# Mutating a minibinder against pilus assembly protein TadE

The target is pilus assembly protein TadE from Yinghuangia soli.

Target sequence: MVLVLLLVVASSRLAGNRQELHDAAHQAARAASTTRDPASAQRRAGDIARAALSSAGVSCQRVTVVTDVSRFRPGGTVHVQVSCEVALHGLVPGMPGSRRLSASATSPVDAYRGAVGIASGQPGDSR

Starting binder sequence: HHFVRESLRFLTRLLTDDIRLLIKTIKEPAPDPEAEYLKRRTIGRLIRNIIIDIIAITIIKKANA

In silico complex, binder last:
């Protein structure tokens, strides 16, 4: 009985951490897409992803942020992959080891996505 | 049962941490609509975790009453 309840709680928390990782990757990609140059995009993606994970309470032993800026140009995209290494002792007491969670997101290179939707003459994009 | 007592301590700590984080998240203002959306998702997730923690603690206490 008790062990099953602990496993349910641990599973729920792991799923929640994955969701937060997706949210962090999305925030990072969006923030990177608003920068002017690839170096700034990479720096901003890393900063935003780490801040988002800290804000959401995700305790990562190691955070890895990979920002793909190969298509960083107007009309292009920015792809951000965020990896988080979660200590298993935080999920189940006394369990050694860690589990690596990863998520990625892609954002179009545009400083004002909402403004583009308002001021845009791009009816095909808003289908 | 010593395992039961350790499990309750662990779950109580999780509940406390979740509540602290929820309060912090609620107090932090969102600067734009996208940040507000993500804040709401985080709040929903924390509420879910708190409910699960409370249910688990209640079941364990009832089983050992």

All structures and outcomes here come from computational prediction, and none from an assay.

## 1. Position 38

With p.Leu38Phe, affinity for the target will probably increase greatly. The starting binder cannot be placed reliably on the target, whereas this candidate rests Phe38, in its second helix, against target Asp23, His26 and Gln27. The broad aromatic ring plausibly covers this stretch of helix better than a branched leucine. The candidate becomes the working design.

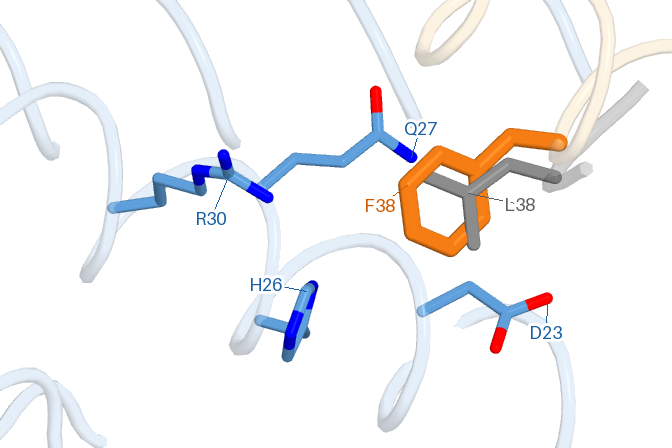
Binder p.Leu38Phe, with the old side chain gray, the new one orange, and target Asp23, His26, Gln27 and Arg30 blue. Here and below, any dashes link polar atoms that lie close in one sampled model; a bond that most other predictions lack is treated as absent in the text.

## 2. Position 41

According to the prediction, the p.Arg41Tyr variant binds far worse than the working design. Binder Arg41, in helix 2, lies against target Asp23 and forms a salt bridge with it. Neutral tyrosine cannot supply that charge pairing, which may be why no dependable binding mode emerges. Arg41 stays.

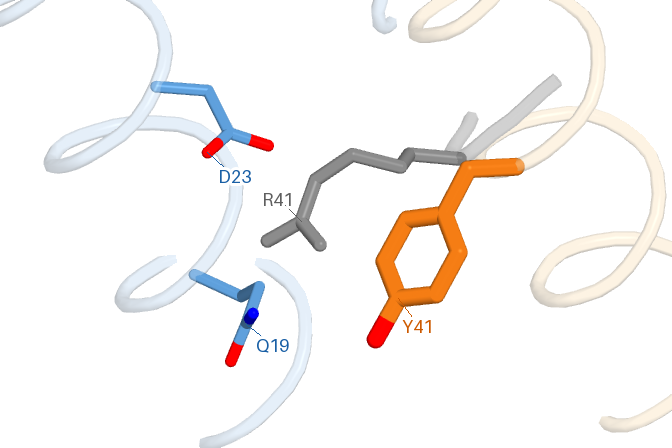
Binder p.Arg41Tyr with target Gln19 and Asp23.

## 3. Positions 10 and 60

For the binder carrying p.Phe10Thr + p.Ile60Tyr, predicted association is strongly disfavored relative to the working design. In helix 1, Phe10 covers target Gly90, Leu91 and Pro93, while threonine reaches only Pro93. In helix 2, Ile60 meets target Val2 and Leu5, while tyrosine keeps only Val2. The lost nonpolar packing seems to outweigh gains elsewhere, including a hydrogen bond from binder Arg13 to the backbone of target Gly90. Neither mutation is kept.

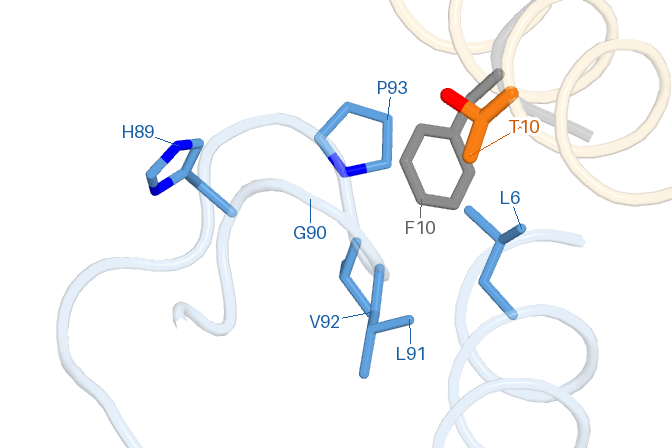
Binder p.Phe10Thr with target Leu6 and His89 through Pro93.

## 4. Position 34

Consider p.Glu34Ala, which is predicted to worsen binding. Binder Glu34, early in helix 2, leans on target Arg30 and pairs with its positive charge. Alanine is short and neutral and makes no lasting target contact, so that interaction appears useful. Glu34 stays.

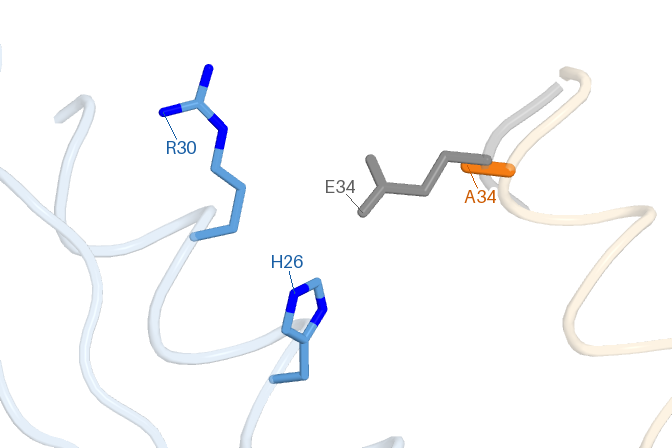
Binder p.Glu34Ala with target His26 and Arg30.

## 5. Positions 3, 10, 38 and 56

In the event of p.Phe3Ile + p.Phe10Arg + p.Phe38Gln + p.Ala56Val, affinity will probably fall sharply. Three binder rings disappear: Phe3 from target Val2, Leu3 and Leu6, Phe10 from the patch around target Leu91, and Phe38 from the patch around target His26. Binder Ala56 only grazes target Leu5 and Val9 beforehand. The candidate has no reliable placement, perhaps from the combined loss of aromatic packing, and is dropped.

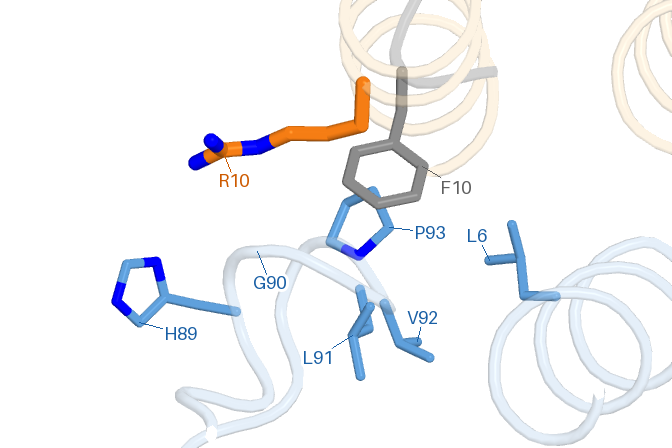
Binder p.Phe10Arg with target Leu6 and His89 through Pro93.

## 6. Position 34

The prediction has the p.Glu34Trp variant binding worse than the working design. Tryptophan still lies against target Arg30 but forms no salt bridge. Binder Arg45 also trades its hydrogen bond to the target Ala56 backbone for contacts with target Gln19 and Asp23. Since both alanine and tryptophan lose ground, position 34 probably needs charge more than bulk. Glutamate is retained.

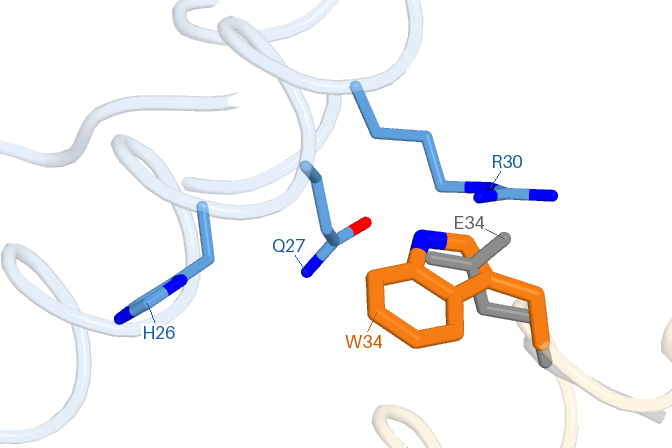
Binder p.Glu34Trp with target His26, Gln27 and Arg30.

## 7. Positions 11 and 14

With p.Leu11Met + p.Leu14Met in helix 1, computed association is disfavored. Like the leucines, Met11 meets target Leu6 and Val9, and Met14 meets target Arg13. Some packing is even added elsewhere, so the contacts do not explain the decline. The leucines stay.

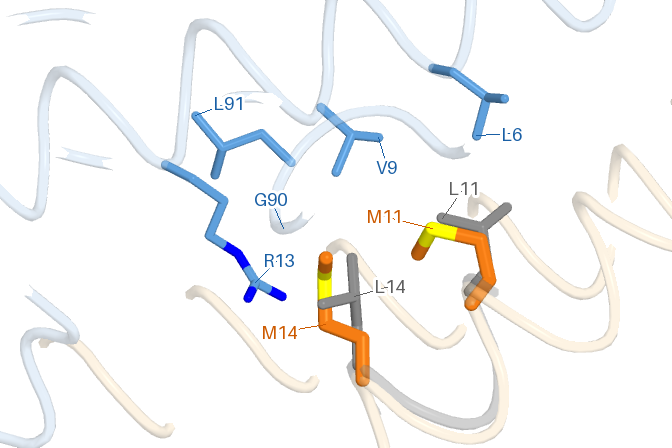
Binder p.Leu11Met + p.Leu14Met with target Leu6, Val9, Arg13, Gly90 and Leu91.

## 8. Positions 7 and 60

Consider p.Ser7Leu + p.Ile60Ala, which is expected to weaken binding. In helix 1, Leu7 adds target Val2 to serine's contact with target Leu6. However, Ala60 gives up target Val2 and scarcely reaches Leu5, and binder Leu11 leaves target Leu6. These hydrophobic losses may exceed the gain, and the pair is discarded.

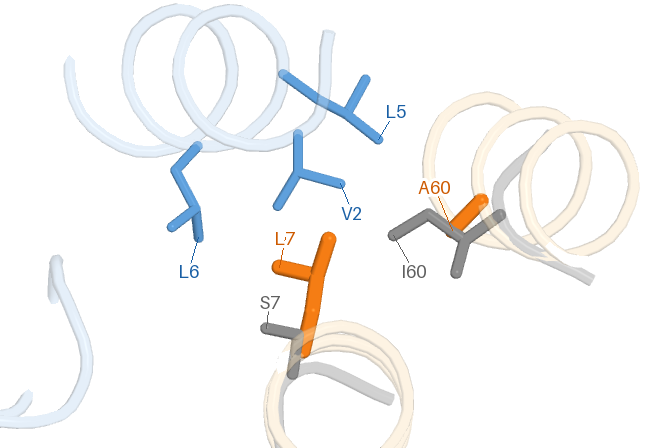
Binder p.Ser7Leu + p.Ile60Ala with target Val2, Leu5 and Leu6.

## 9. Positions 7 and 41

Given p.Ser7Glu + p.Arg41Leu, affinity will probably decrease greatly. The candidate puts a charge where Ser7 meets nonpolar target Leu6 and removes the arginine that pairs with target Asp23. Either could explain why no convincing complex forms. The working design is unchanged.

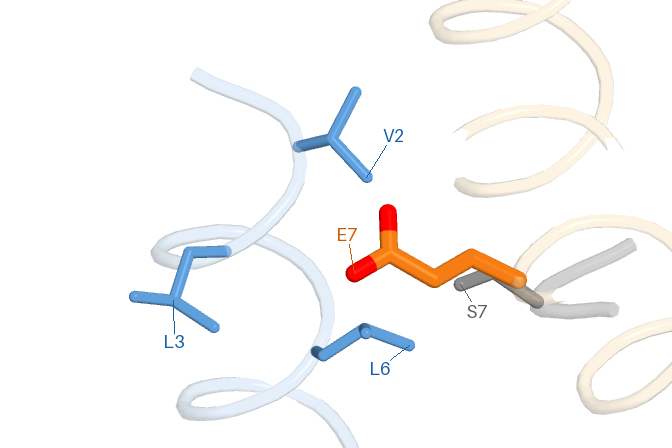
Binder p.Ser7Glu with target Val2, Leu3 and Leu6.

## 10. Positions 48 and 49

According to the prediction, the p.Arg48Gln + p.Asn49Met variant binds worse than the working design. Midway along helix 2, position 48 loses its faint contact with target Ser12 and Gln19, while Met49 sits more fully on target Ser12 and Arg13 than asparagine does. Binder Arg45 shifts as in candidate 6. Extra packing at position 49 is apparently not enough, and neither mutation is kept.

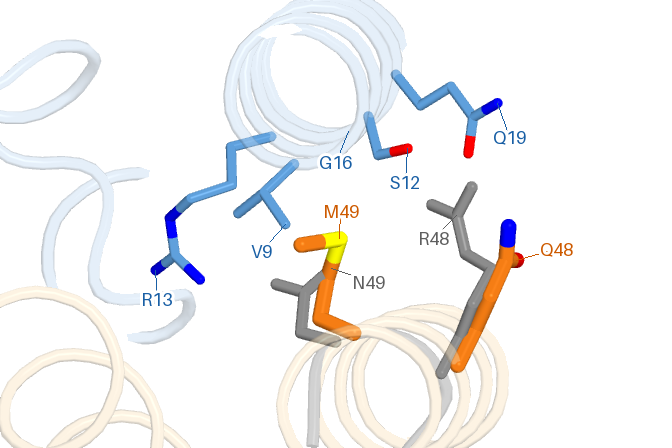
Binder p.Arg48Gln + p.Asn49Met with target Val9, Ser12, Arg13, Gly16 and Gln19.

## 11. Positions 38 and 53

For the binder carrying p.Phe38Leu + p.Asp53Asn, modelled association is heavily disfavored. Leu38 keeps target Asp23 and Gln27 but misses His26, and binder Arg41 stops packing against target Asp23. Further along helix 2, Asn53 loses aspartate's salt bridge to target Arg13. Candidate 1 suggests that the missing ring matters, though the two effects are not separated here. Both mutations are dropped.

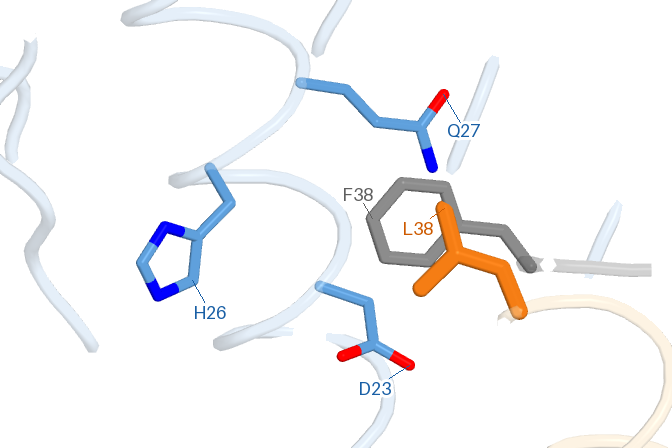
Binder p.Phe38Leu with target Asp23, His26 and Gln27.

## 12. Positions 7, 10, 59 and 60

Take p.Ser7Asn + p.Phe10Leu + p.Ile59Leu + p.Ile60Val, which is predicted to worsen binding severely. The original residues cover target Val2, Leu5, Leu6 and the Leu91 patch, whereas the candidate finds no trustworthy docking. Smaller side chains at binder positions 10 and 60 may fit poorly, but no single mutation can be blamed. The set is discarded.

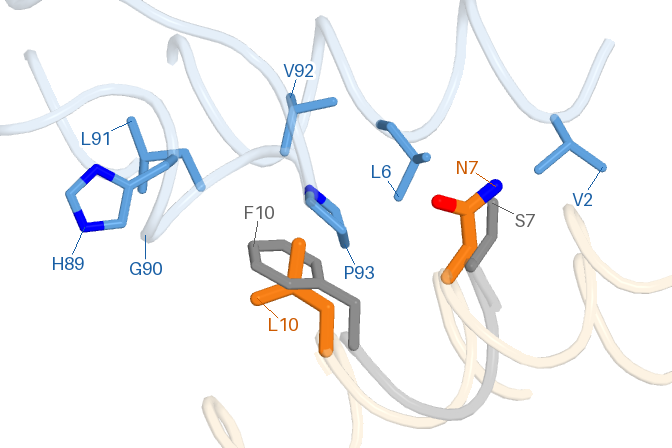
Binder p.Ser7Asn + p.Phe10Leu with target Val2, Leu6 and His89 through Pro93.

## 13. Positions 3 and 49

In the event of p.Phe3Glu + p.Asn49Gln, affinity will probably rise sharply. Binder Asn49 only brushes target Ser12 and Arg13. Glutamine, one methylene longer, rests on both and hydrogen bonds to Ser12 and the Arg13 backbone. Binder Arg41 also gains a backbone hydrogen bond to target Gln19.

Near the binder's N terminus, Glu3 gives up phenylalanine's contacts with target Val2, Leu3 and Leu6. The new hydrogen bonds are a plausible source of the gain, but neither mutation is tested alone. Both enter the working design.

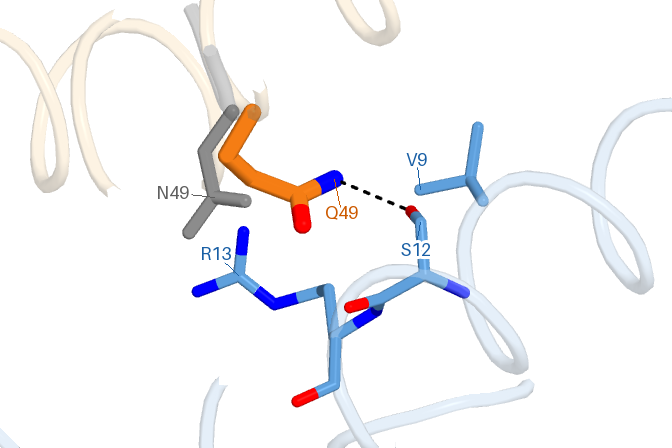
Binder p.Asn49Gln with target Val9, Ser12 and Arg13.

## 14. Positions 42, 53, 59 and 63

The p.Thr42Arg + p.Asp53Asn + p.Ile59Thr + p.Ala63Glu variant is predicted to bind better than the working design. All four sit in helix 2. Arg42 replaces threonine's hydrogen bond to target Glu20 with a salt bridge, keeps target Ala56, and reaches target Ser55 and the Ala52 backbone. Thr59 and Glu63 preserve contacts with target Leu5 and Met1, respectively.

Asn53 loses the salt bridge to target Arg13 and just skims Val9, and binder Gln49 loses its hydrogen bonds. Arginine's reach and charge may outweigh these costs, though its share is not isolated. All four are carried forward.

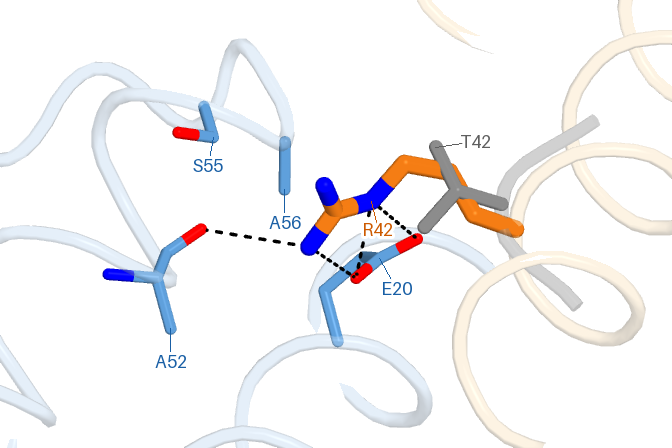
Binder p.Thr42Arg with target Glu20, Ala52, Ser55 and Ala56.

## 15. Positions 41 and 60

For the binder carrying p.Arg41Ile + p.Ile60Met, predicted association is disfavored relative to the new working design. Ile41 still touches target Gln19 but loses the hydrogen bond to it and all contact with target Asp23. Met60 retains target Val2 and Leu5, making position 41 the likelier cause. Neither is adopted.

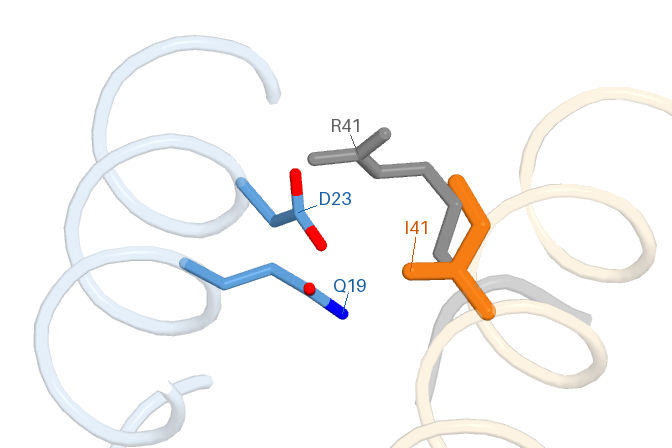
Binder p.Arg41Ile with target Gln19 and Asp23.

## 16. Positions 34, 38, 47 and 48

Consider p.Glu34Asp + p.Phe38Arg + p.Ile47Thr + p.Arg48Ile, which is expected to weaken binding greatly. Asp34 preserves the salt bridge to target Arg30. Arg38 keeps only target Gln27 of the ring's partners and brings a positive charge near Arg30, probably repelling it. Ile48 loses the hydrogen bond that arginine now makes to target Gln19, and binder Arg41 and Arg42 shed contacts too. Position 47 has no stable partner either way. The candidate is dropped.

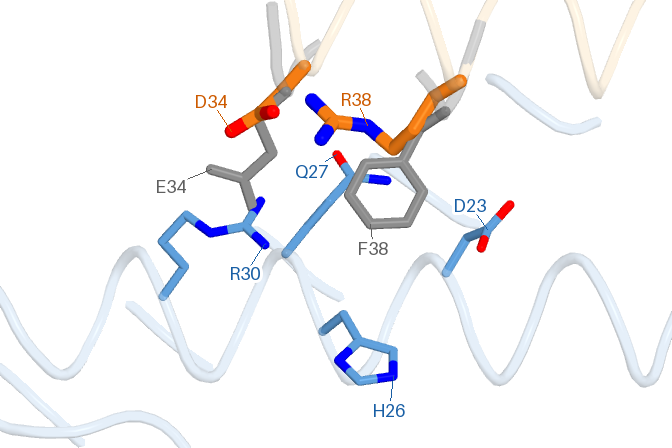
Binder p.Glu34Asp + p.Phe38Arg with target Asp23, His26, Gln27 and Arg30.

## 17. Position 45

With p.Arg45His, affinity will probably drop steeply. Binder Arg45, in helix 2, lies across target Gly16, Gln19 and Glu20, forms a salt bridge with Glu20 and hydrogen bonds to the target Ala56 backbone. Histidine keeps only the packing against Gly16 and Glu20, and binder Arg42 loses its bond to target Ala52. A shorter, mostly neutral side chain seems unable to span this site. Arg45 stays.

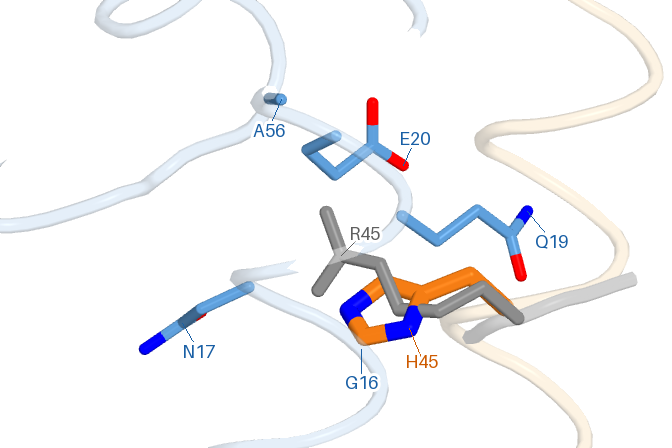
Binder p.Arg45His with target Gly16, Asn17, Gln19, Glu20 and Ala56.

## 18. Positions 7, 21, 48 and 63

According to the prediction, the p.Ser7Glu + p.Leu21Ala + p.Arg48Glu + p.Glu63Asp variant binds far worse than the working design. Glu7 sets a charge against nonpolar target Val2 and Leu6, and Ala21 in helix 1 no longer reaches target Ala56. Glu48 loses the hydrogen bond to target Gln19, as does binder Arg41, and Asp63 hardly reaches target Met1. These costs probably accumulate despite a new salt bridge from binder Arg45 to target Asp23. No mutation is kept.

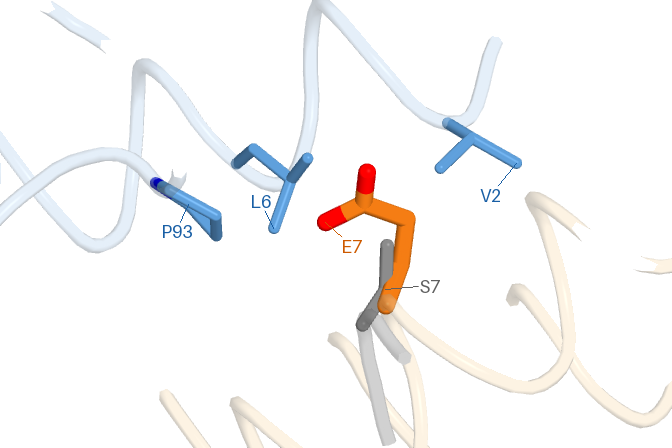
Binder p.Ser7Glu with target Val2, Leu6 and Pro93.

## 19. Positions 41 and 49

For the binder carrying p.Arg41Asp + p.Gln49Thr, computed association is strongly disfavored. Asp41 faces target Asp23 with a like charge, likely turning attraction into repulsion. Thr49 only grazes target Ser12 and Arg13, where glutamine rests on Arg13. Binder Arg45 picks up target Asp23, but binder Arg42 loses its polar links to target Glu20 and Ala52. The working design stands.

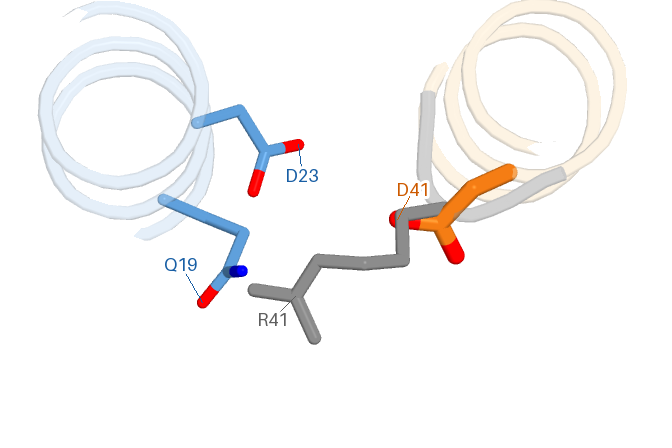
Binder p.Arg41Asp with target Gln19 and Asp23.

## What the target wants from a binder

Candidate 14 is the best design overall, with a confidently modelled interface and far better predicted binding than the start. It carries p.Phe3Glu + p.Leu38Phe + p.Thr42Arg + p.Asn49Gln + p.Asp53Asn + p.Ile59Thr + p.Ala63Glu.

Final binder sequence: HHEVRESLRFLTRLLTDDIRLLIKTIKEPAPDPEAEYFKRRRIGRLIRQIIINIIAITTIKKENA

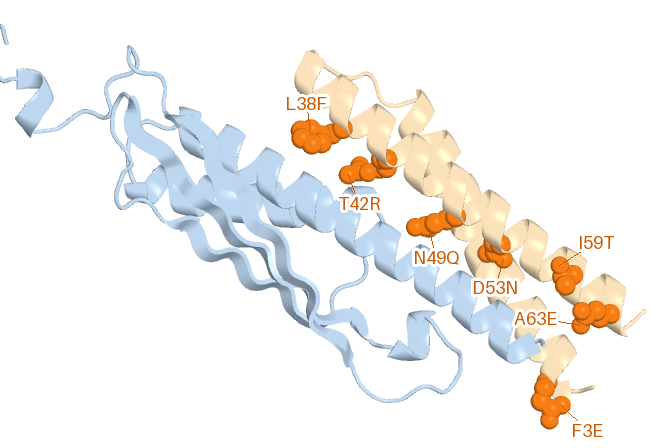
The final complex, with the target pale blue, the binder pale orange and side chains that differ from the start as orange spheres.

The predictions favor a second helix that matches the target's charges and carries an aromatic anchor. Single mutations support an acid at binder position 34 for target Arg30, phenylalanine at 38 for target Asp23, His26 and Gln27, and arginines at 41 and 45 for target Asp23 and Glu20, respectively.

Evidence from combined mutations is less direct. It favors binder Arg42 near target Glu20, binder Arg48 near target Gln19 and binder Gln49 beside target Arg13. It also favors hydrophobic cover, with binder Phe10 on target Leu91 and Pro93, and binder Leu11 and Ile60 on the target's nonpolar N-terminal stretch.

The predictions argue against placing like charges beside target Asp23 or Arg30, removing the charges at binder positions 34, 41 and 45, and shrinking the hydrophobic side chains at 10, 38 and 60.